Q: What surface of the target does the binder cover?

A: The target is a CoA-binding domain-containing protein from a Bacteroidales bacterium. The binder, a nanobody, covers one helix, a neighbouring strand and the adjoining loops, a patch with both hydrophobic and charged side chains. Every structure here is a computer model, and each verdict on binding is calculated rather than measured.

Q: These are the sequences, numbered sequentially rather than by an antibody scheme.

Target: MIGKEGVKIGILTVPGDQADETVRIMVEAGIKGVLNYTPTPVEVPDDVYLEEYNMISSLEKVAFYVKEQGK

Starting nanobody: QVQLVESGGGLVQPGGSLRLSCAASGFIDDIVAMGWYRQAPGKQRELVARFYRRSSTDYADSVKGRFTISGDNAKNTVYLQMNSLKPEDTAVYYCNAVLFEGEIFVPLDHYWGQGTQVTVSS

The two are predicted to dock like this:
């Protein structure tokens, strides 16, 4: 693992009202990839990769499965 | 584990100046930002200013042009120069350090000082 120039990845799990501040800190710390696990969309600079985790979509899949089992 | 020691608070007249300092000790290698929050009675703690290891800065809108944050990375110390102080600046000021541990899936850790009282009264 290349620590000095290694790729740093941040996982955004804070409450939504802290998401923008936390992303700002991550970017300034040299993070080049962010996984947003919060329901609040965030913005990152062009040189940072952002992946938005969609928990609502996952919950909808679970709810659909549960509904089908109840039939 | 990081320890933060604040100094420089006090009582000052409106229009006056104060300089706060905060020195970090302990496991300091992972500090990526240091800064100041404040909390007035009955209000939520709010960010005042933040100094990043790469020397960029953030300020609350209410203090822009009046407060200046600076840092000495060699001493792991951050300073807040507070000019043109107003009664609305009265609060307990808390030093804050933010650490980024590890390389993958790292949550950010915040550390806090004990707070120093700043009182601006006419």
């Amino acid at each position: 693992m290349i620590g000095k120039e290694g790729v740093k990845i941040g996982i955004l799990t804070v409450p939504g009202d802290q998401a923008d501040e936390t992303v700002r800190i991550m970017v300034e710390a040299g993070i080049k990839g962010v996984l947003n696990y919060t329901p609040t969309p965030v913005e990152v600079p062009d040189d940072v990769y952002l992946e938005e985790y969609n928990m609502i979509s996952s919950l909808e899949k679970v709810a659909f499965y549960v509904k089908e089992q109840g039939k | 584990q990081v320890q933060l020691v604040e100094s420089g608070g006090g009582l000052v007249q409106p229009g006056g100046s104060l300089r706060l300092s905060c020195a970090a000790s302990g496991f300091i290698d992972d500090i990526v930002a240091m800064g100041w929050y404040r909390q007035a009675p009955g209000k939520q703690r709010e960010l005042v200013a933040r100094f990043y290891r790469r020397s960029s800065t953030d300020y609350a809108d209410s203090v822009k042009g009046r407060f200046t944050i600076s840092g000495d990375n060699a001493k792991n110390t951050v300073y807040l120069q507070m000019n043109s102080l107003k009664p609305e600046d009265t609060a307990v000021y808390y030093c804050n350090a933010v650490l980024f541990e590890g390389e993958i899936f790292v949550p950010l850790d915040h550390y806090w000082g004990q707070g120093t009282q700043v009182t601006v009264s006419s």

The best design so far serves as the template, and all swaps are in the nanobody. What happens with glutamate 103 to aspartate plus isoleucine 104 to arginine?

A: In CDR3, Glu103 makes a backbone hydrogen bond with the target's Ile9, which Ile104 only grazes. The pair is predicted to be tolerated, with no gain, so the template stays. The candidate cannot be placed reliably, but backbone bonding may depend little on these side chains.

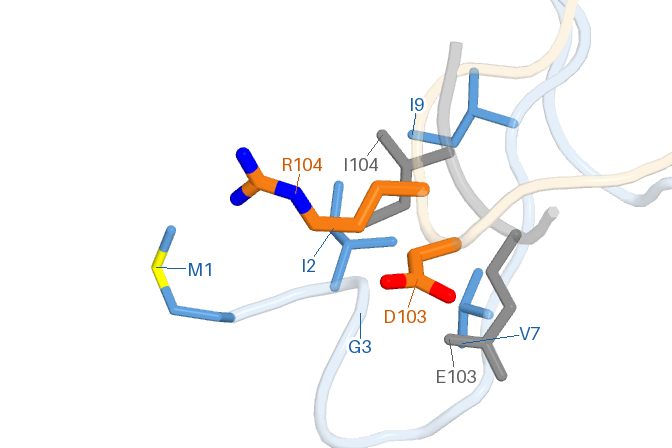
Glutamate 103 to aspartate and isoleucine 104 to arginine near the target's Val7 and Ile9, with old side chains gray, new ones orange and target residues blue. Dashes in these pictures mark polar contacts in a single prediction; some don't hold up in repeat predictions, and the text doesn't count them.

Q: What about tyrosine 52 to leucine with leucine 108 to glutamate?

A: Both sit against the target's helix: Tyr52 in CDR2 on Arg24, Ile25 and Glu28, and Leu108 in CDR3 on Thr22, Ile25 and Met26. The candidate comes out behind in the prediction. Its position is uncertain; losing a ring or putting a charge in a hydrophobic patch could each be responsible.

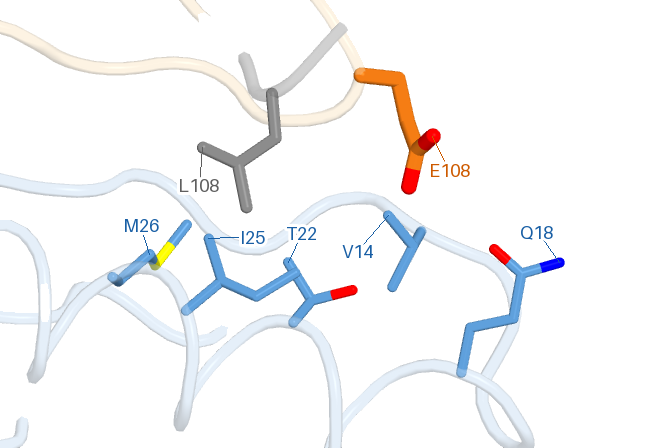
Leucine 108 to glutamate beside the target's Thr22, Ile25 and Met26.

Q: And tyrosine 52 to methionine alone?

A: This removes the ring lying on the target's Arg24, Ile25 and Glu28, and is predicted to weaken binding. No dependable model emerges, but a flexible chain probably covers the helix less well than a broad, rigid ring.

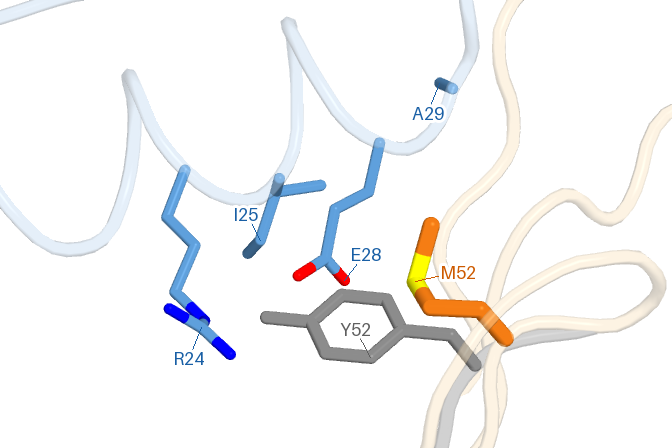
Tyrosine 52 to methionine by the target's Arg24, Ile25 and Glu28.

Q: How about tyrosine 52 to threonine with threonine 57 to alanine?

A: Tyr52 rests on the helix, while Thr57, also in CDR2, just brushes the target's Arg24. Together the swaps are predicted to be damaging. The new contacts are unresolved, though the lost ring seems the likelier cause.

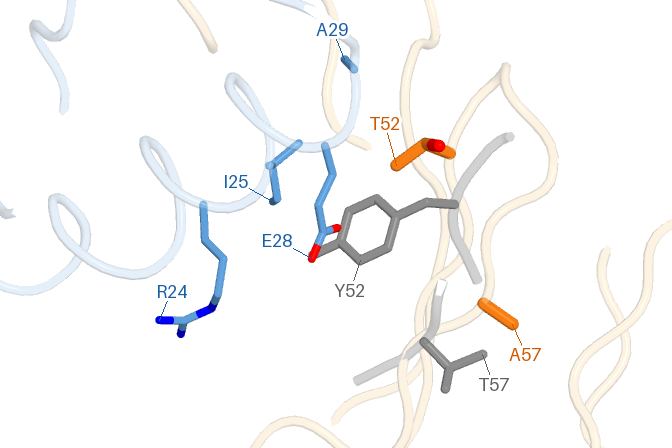
Tyrosine 52 to threonine and threonine 57 to alanine near the target's Arg24, Ile25 and Glu28.

Q: What does threonine 57 to glutamate do?

A: Thr57 has only that marginal contact with the target's Arg24. The candidate comes out level in the prediction and is not kept. Without a trustworthy model, there is no evidence of a new salt bridge.

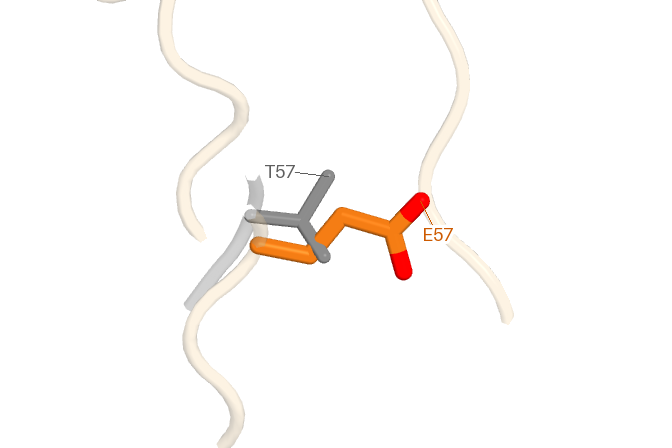
Threonine 57 to glutamate, with no target residue close enough to draw.

Q: Tyrosine 52 to serine with aspartate 58 to leucine?

A: Tyr52 covers the helix, and Asp58 in CDR2 forms a salt bridge with the target's Arg24. The prediction puts this candidate behind. Its placement is unclear, but serine offers little packing surface and leucine cannot pair with a charge, so either may contribute.

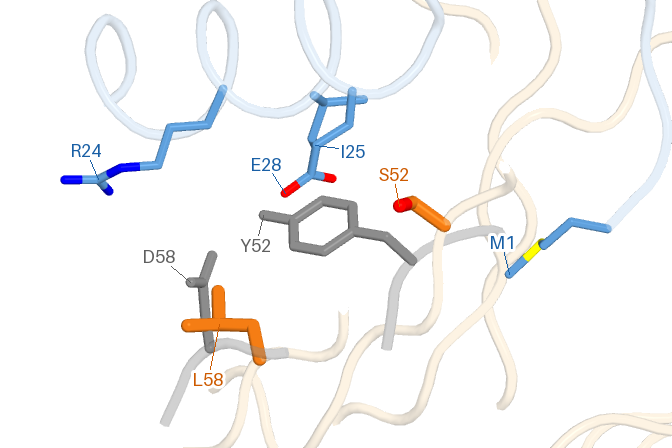
Tyrosine 52 to serine and aspartate 58 to leucine near the target's Arg24, Ile25 and Glu28.

Q: Tyrosine 52 to glutamine with phenylalanine 100 to tryptophan?

A: Tyr52 lies on the helix, and Phe100 in CDR3 leans on the target's Lys8 and Ile31. The combination is predicted to weaken binding. The model is too uncertain to explain it, and losing Tyr52 could suffice, so tryptophan cannot be judged separately.

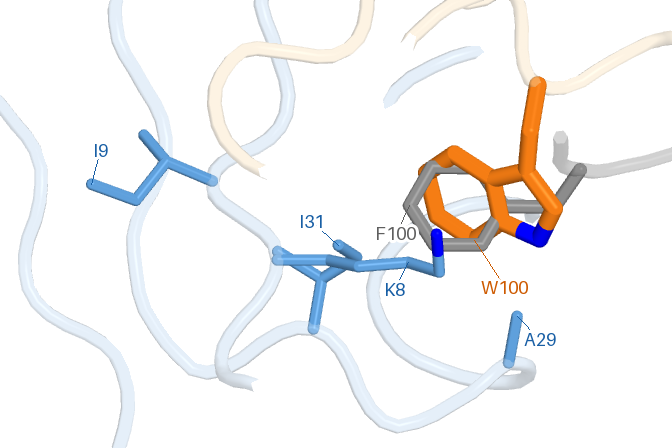
Phenylalanine 100 to tryptophan among the target's Lys8, Ile9, Ala29 and Ile31.

Q: What about phenylalanine 105 to leucine?

A: Phe105 in CDR3 bonds backbone to backbone with the target's Ile9 and rests against Ile11. Leucine is predicted to be tolerated, leaving the template unchanged. Its contacts are uncertain, but another sizeable hydrophobic group may serve similarly here.

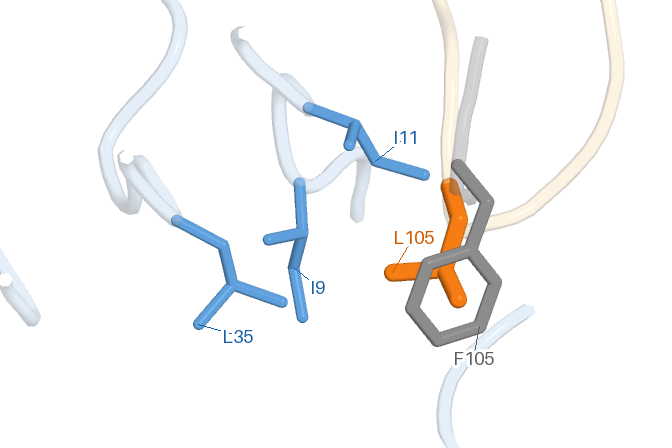
Phenylalanine 105 to leucine near the target's Ile9, Ile11 and Leu35.

Q: And proline 107 to threonine?

A: Pro107 in CDR3 has no consistent contact with the target. The swap is predicted to be strongly advantageous, and this candidate becomes the template.

Thr107 sits against the target's Ile11, and the loop's bonding shifts. The backbone bond to Ile9 passes from Phe105 to Ile104, while Glu103 gains a backbone hydrogen bond to Lys8. In CDR2, Arg54 picks up the target's Ala29 and Tyr52 leaves Arg24. Proline restricts the backbone and lacks an amide hydrogen, so replacing it plausibly lets CDR3 align better with the target's strand.

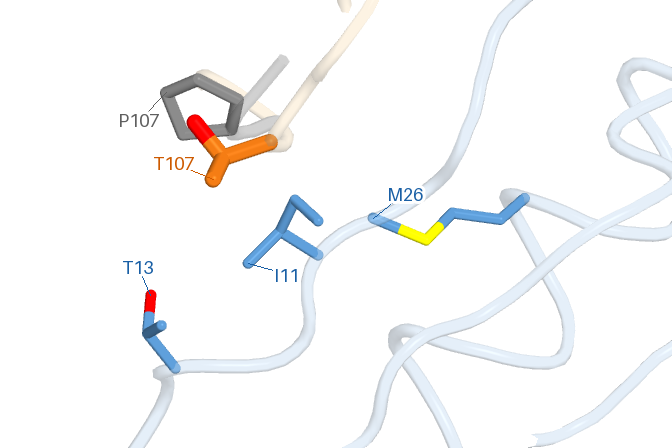
Proline 107 to threonine beside the target's Ile11, Thr13 and Met26.

Q: On that template, what about arginine 54 to tyrosine with serine 56 to glycine?

A: Arg54 touches the target's Ala29, and Ser56, also in CDR2, hydrogen-bonds to Glu28. The prediction is about even, so neither swap is kept. Tyr54 finds no lasting contact and Gly56 scarcely reaches Glu28, but the nanobody's Ser55 takes over the hydrogen bond, perhaps compensating.

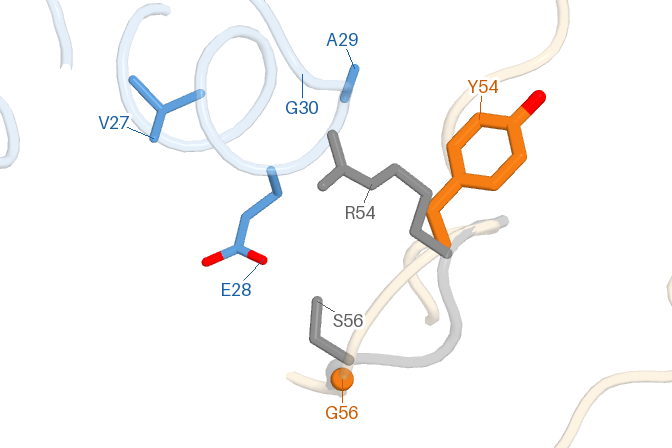
Arginine 54 to tyrosine and serine 56 to glycine near the target's Glu28 and Ala29.

Q: Phenylalanine 105 to isoleucine?

A: Phe105 now nestles against the target's Ile9 and Ile11. This candidate comes out far behind in the prediction, with no reliable binding geometry. Leucine was tolerated on the starting template, so either isoleucine's branching next to the backbone fits poorly, or the realigned loop depends more on the ring.

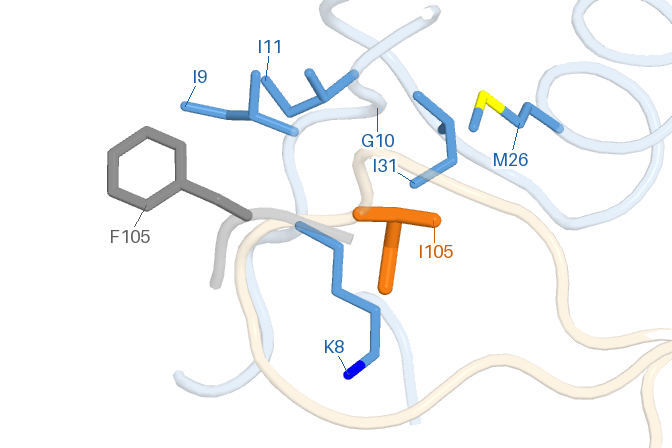
Phenylalanine 105 to isoleucine, laid onto the template's pose near the target's Ile9 and Ile11.

Q: What does arginine 54 to tyrosine do alone?

A: Arg54 contacts the target's Ala29, at the end of the helix. The swap is predicted to be tolerated, and the template stays. Tyr54 makes the same contact, suggesting that this edge position does not need a positive charge.

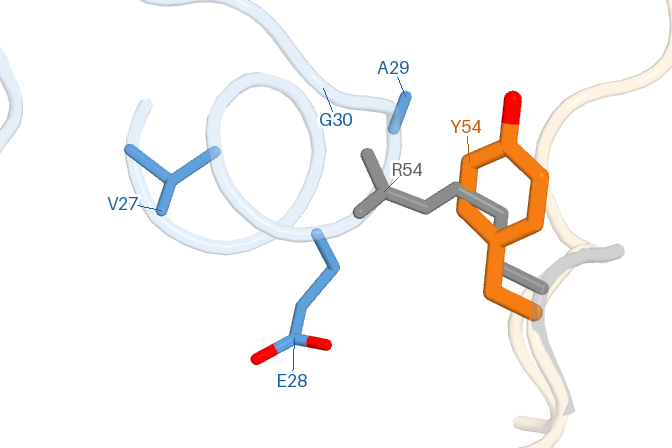
Arginine 54 to tyrosine by the target's Glu28, Ala29 and Gly30.

Q: Phenylalanine 105 to isoleucine with leucine 108 to glutamine?

A: Phe105 covers the target's Ile9 and Ile11, and Leu108 covers Thr22, Ile25 and Met26. The pair is predicted to be severely damaging, and the candidate cannot be positioned with confidence. Ile105 alone already causes a large predicted loss, so glutamine's share is unknown.

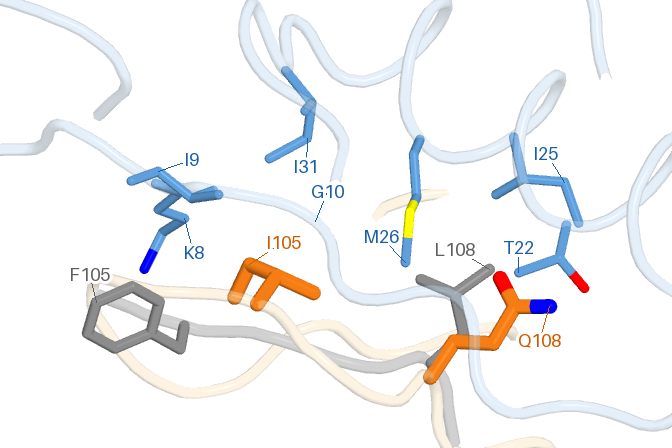
Phenylalanine 105 to isoleucine and leucine 108 to glutamine, laid onto the template's pose near the target's Ile9, Ile25 and Met26.

Q: How about arginine 50 to glutamine?

A: Arg50 in CDR2 forms a salt bridge with the target's Glu21 and lies against Ile25. The swap is predicted to weaken binding. Gln50 hardly reaches either residue, and the nanobody's Arg54 loses Ala29. Shorter and neutral, glutamine probably gives up both charge pairing and packing.

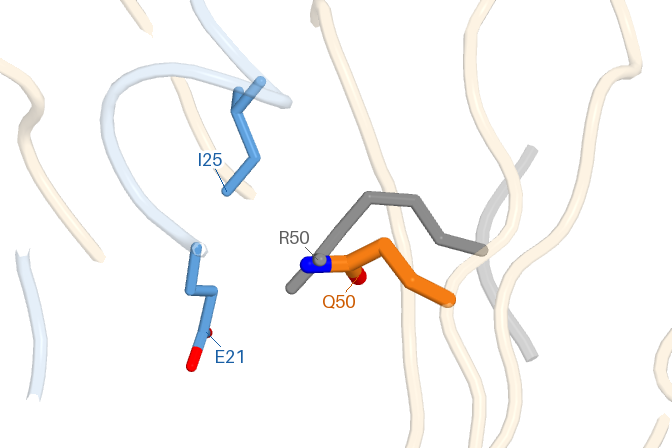
Arginine 50 to glutamine facing the target's Glu21 and Ile25.

Q: Tyrosine 52 to glutamine with aspartate 58 to tryptophan?

A: Here Tyr52 rests on the target's Ile25 and Glu28, and Asp58 pairs with Arg24. The candidate falls behind in the prediction. Gln52 keeps both contacts and adds a hydrogen bond to the Ile25 backbone, but Trp58 only skims Arg24, and Arg54 loses Ala29. The nanobody's Arg50 also sits close to the target's Arg24, so repulsion may compound the loss of the salt bridge and ring.

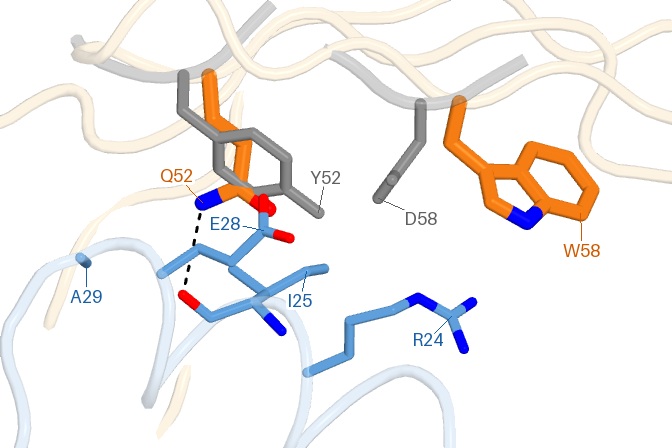
Tyrosine 52 to glutamine and aspartate 58 to tryptophan by the target's Arg24, Ile25 and Glu28.

Q: What about glutamate 103 to aspartate with isoleucine 104 to arginine on the current template?

A: Glu103 has a backbone hydrogen bond to the target's Lys8, and Ile104 pairs with the backbone of Ile9. The swaps are predicted to strengthen binding, and both enter the template. Asp103 and Arg104 keep those bonds while Arg54 loses Ala29, so the contacts do not explain the gain, and neither swap can take sole credit. The same pair was neutral with Pro107, which suggests its value depends on the loop's arrangement.

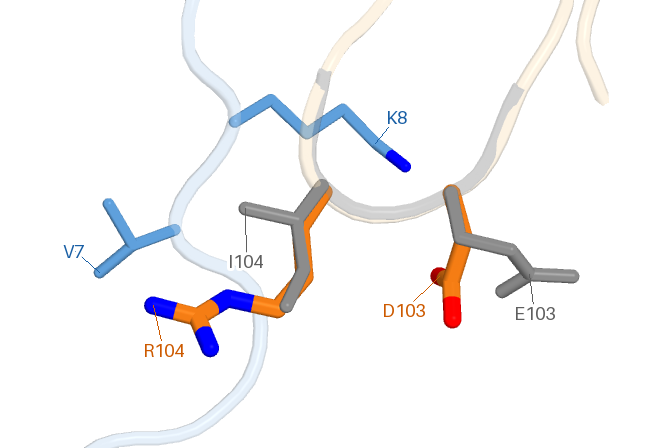
Glutamate 103 to aspartate and isoleucine 104 to arginine near the target's Val7 and Lys8.

Q: And arginine 50 to glutamine in this setting?

A: Arg50 still pairs with the target's Glu21 and touches Ile25. The swap is again predicted to be damaging. Gln50 retains only a faint contact with Ile25, which supports a need for arginine's reach and charge.

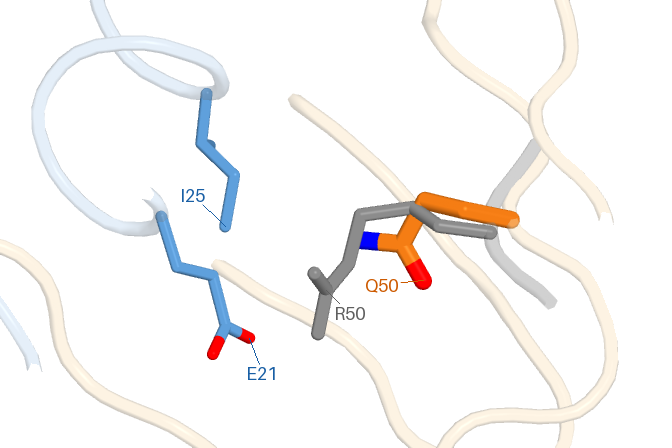
Arginine 50 to glutamine near the target's Glu21 and Ile25.

Q: Tyrosine 52 to isoleucine with threonine 107 to methionine?

A: Tyr52 lies on the target's Ile25 and Glu28, and Thr107 on Ile11. This candidate comes out behind in the prediction. Both replacements keep those contacts, with Ile52 adding the target's Ala29 and Met107 adding Thr13, and the nanobody's Ser55 bonds to Glu28. However, its Val98 loses Ile25 and its Arg50 approaches the like-charged Arg24. These shifts may outweigh the additions, though the swaps' effects cannot be separated.

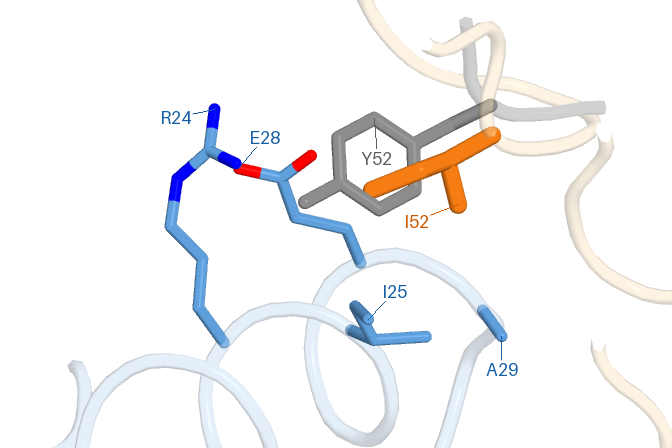
Tyrosine 52 to isoleucine by the target's Arg24, Ile25, Glu28 and Ala29.

Q: Which design is best overall?

A: The one carrying proline 107 to threonine, glutamate 103 to aspartate and isoleucine 104 to arginine. It comes out far ahead of the start in the prediction, with moderate confidence in the modelled interface.

Its sequence is: QVQLVESGGGLVQPGGSLRLSCAASGFIDDIVAMGWYRQAPGKQRELVARFYRRSSTDYADSVKGRFTISGDNAKNTVYLQMNSLKPEDTAVYYCNAVLFEGDRFVTLDHYWGQGTQVTVSS

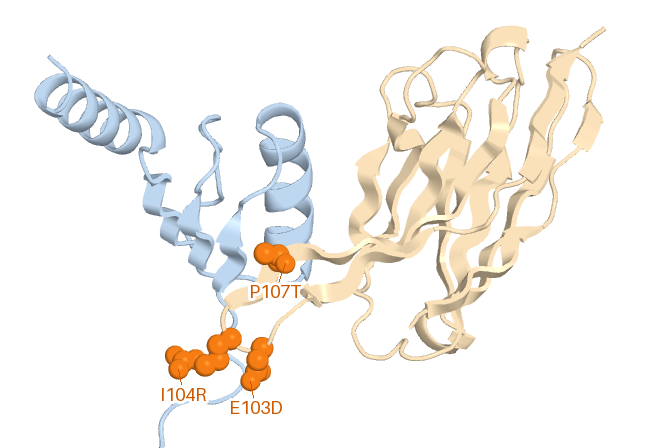
The whole final complex, with the target pale blue, the nanobody pale orange and the side chains that differ from the start as orange spheres.

Q: So what does this target want from a binder?

A: Along the target's strand, the predictions favor a CDR3 that pairs backbone to backbone, as Arg104 does with Ile9 and Val106 with Ile9 and Ile11. They favor threonine over proline at 107, then Asp103 and Arg104 together, with Phe105 covering Ile9 and Ile11.

On the helix, they favor long, positive Arg50 opposite the target's Glu21, and aromatic Tyr52 across Ile25 and Glu28. The best model also keeps Asp58 paired with Arg24, Leu108 on Thr22, Ile25 and Met26, and Phe100 on Lys8, Ala29 and Ile31, though none of these is changed in isolation. The nanobody's positions 54 and 57 look more permissive.

The predictions argue against isoleucine at 105, glutamine at 50 and giving up Tyr52, since every candidate lacking that ring comes out behind.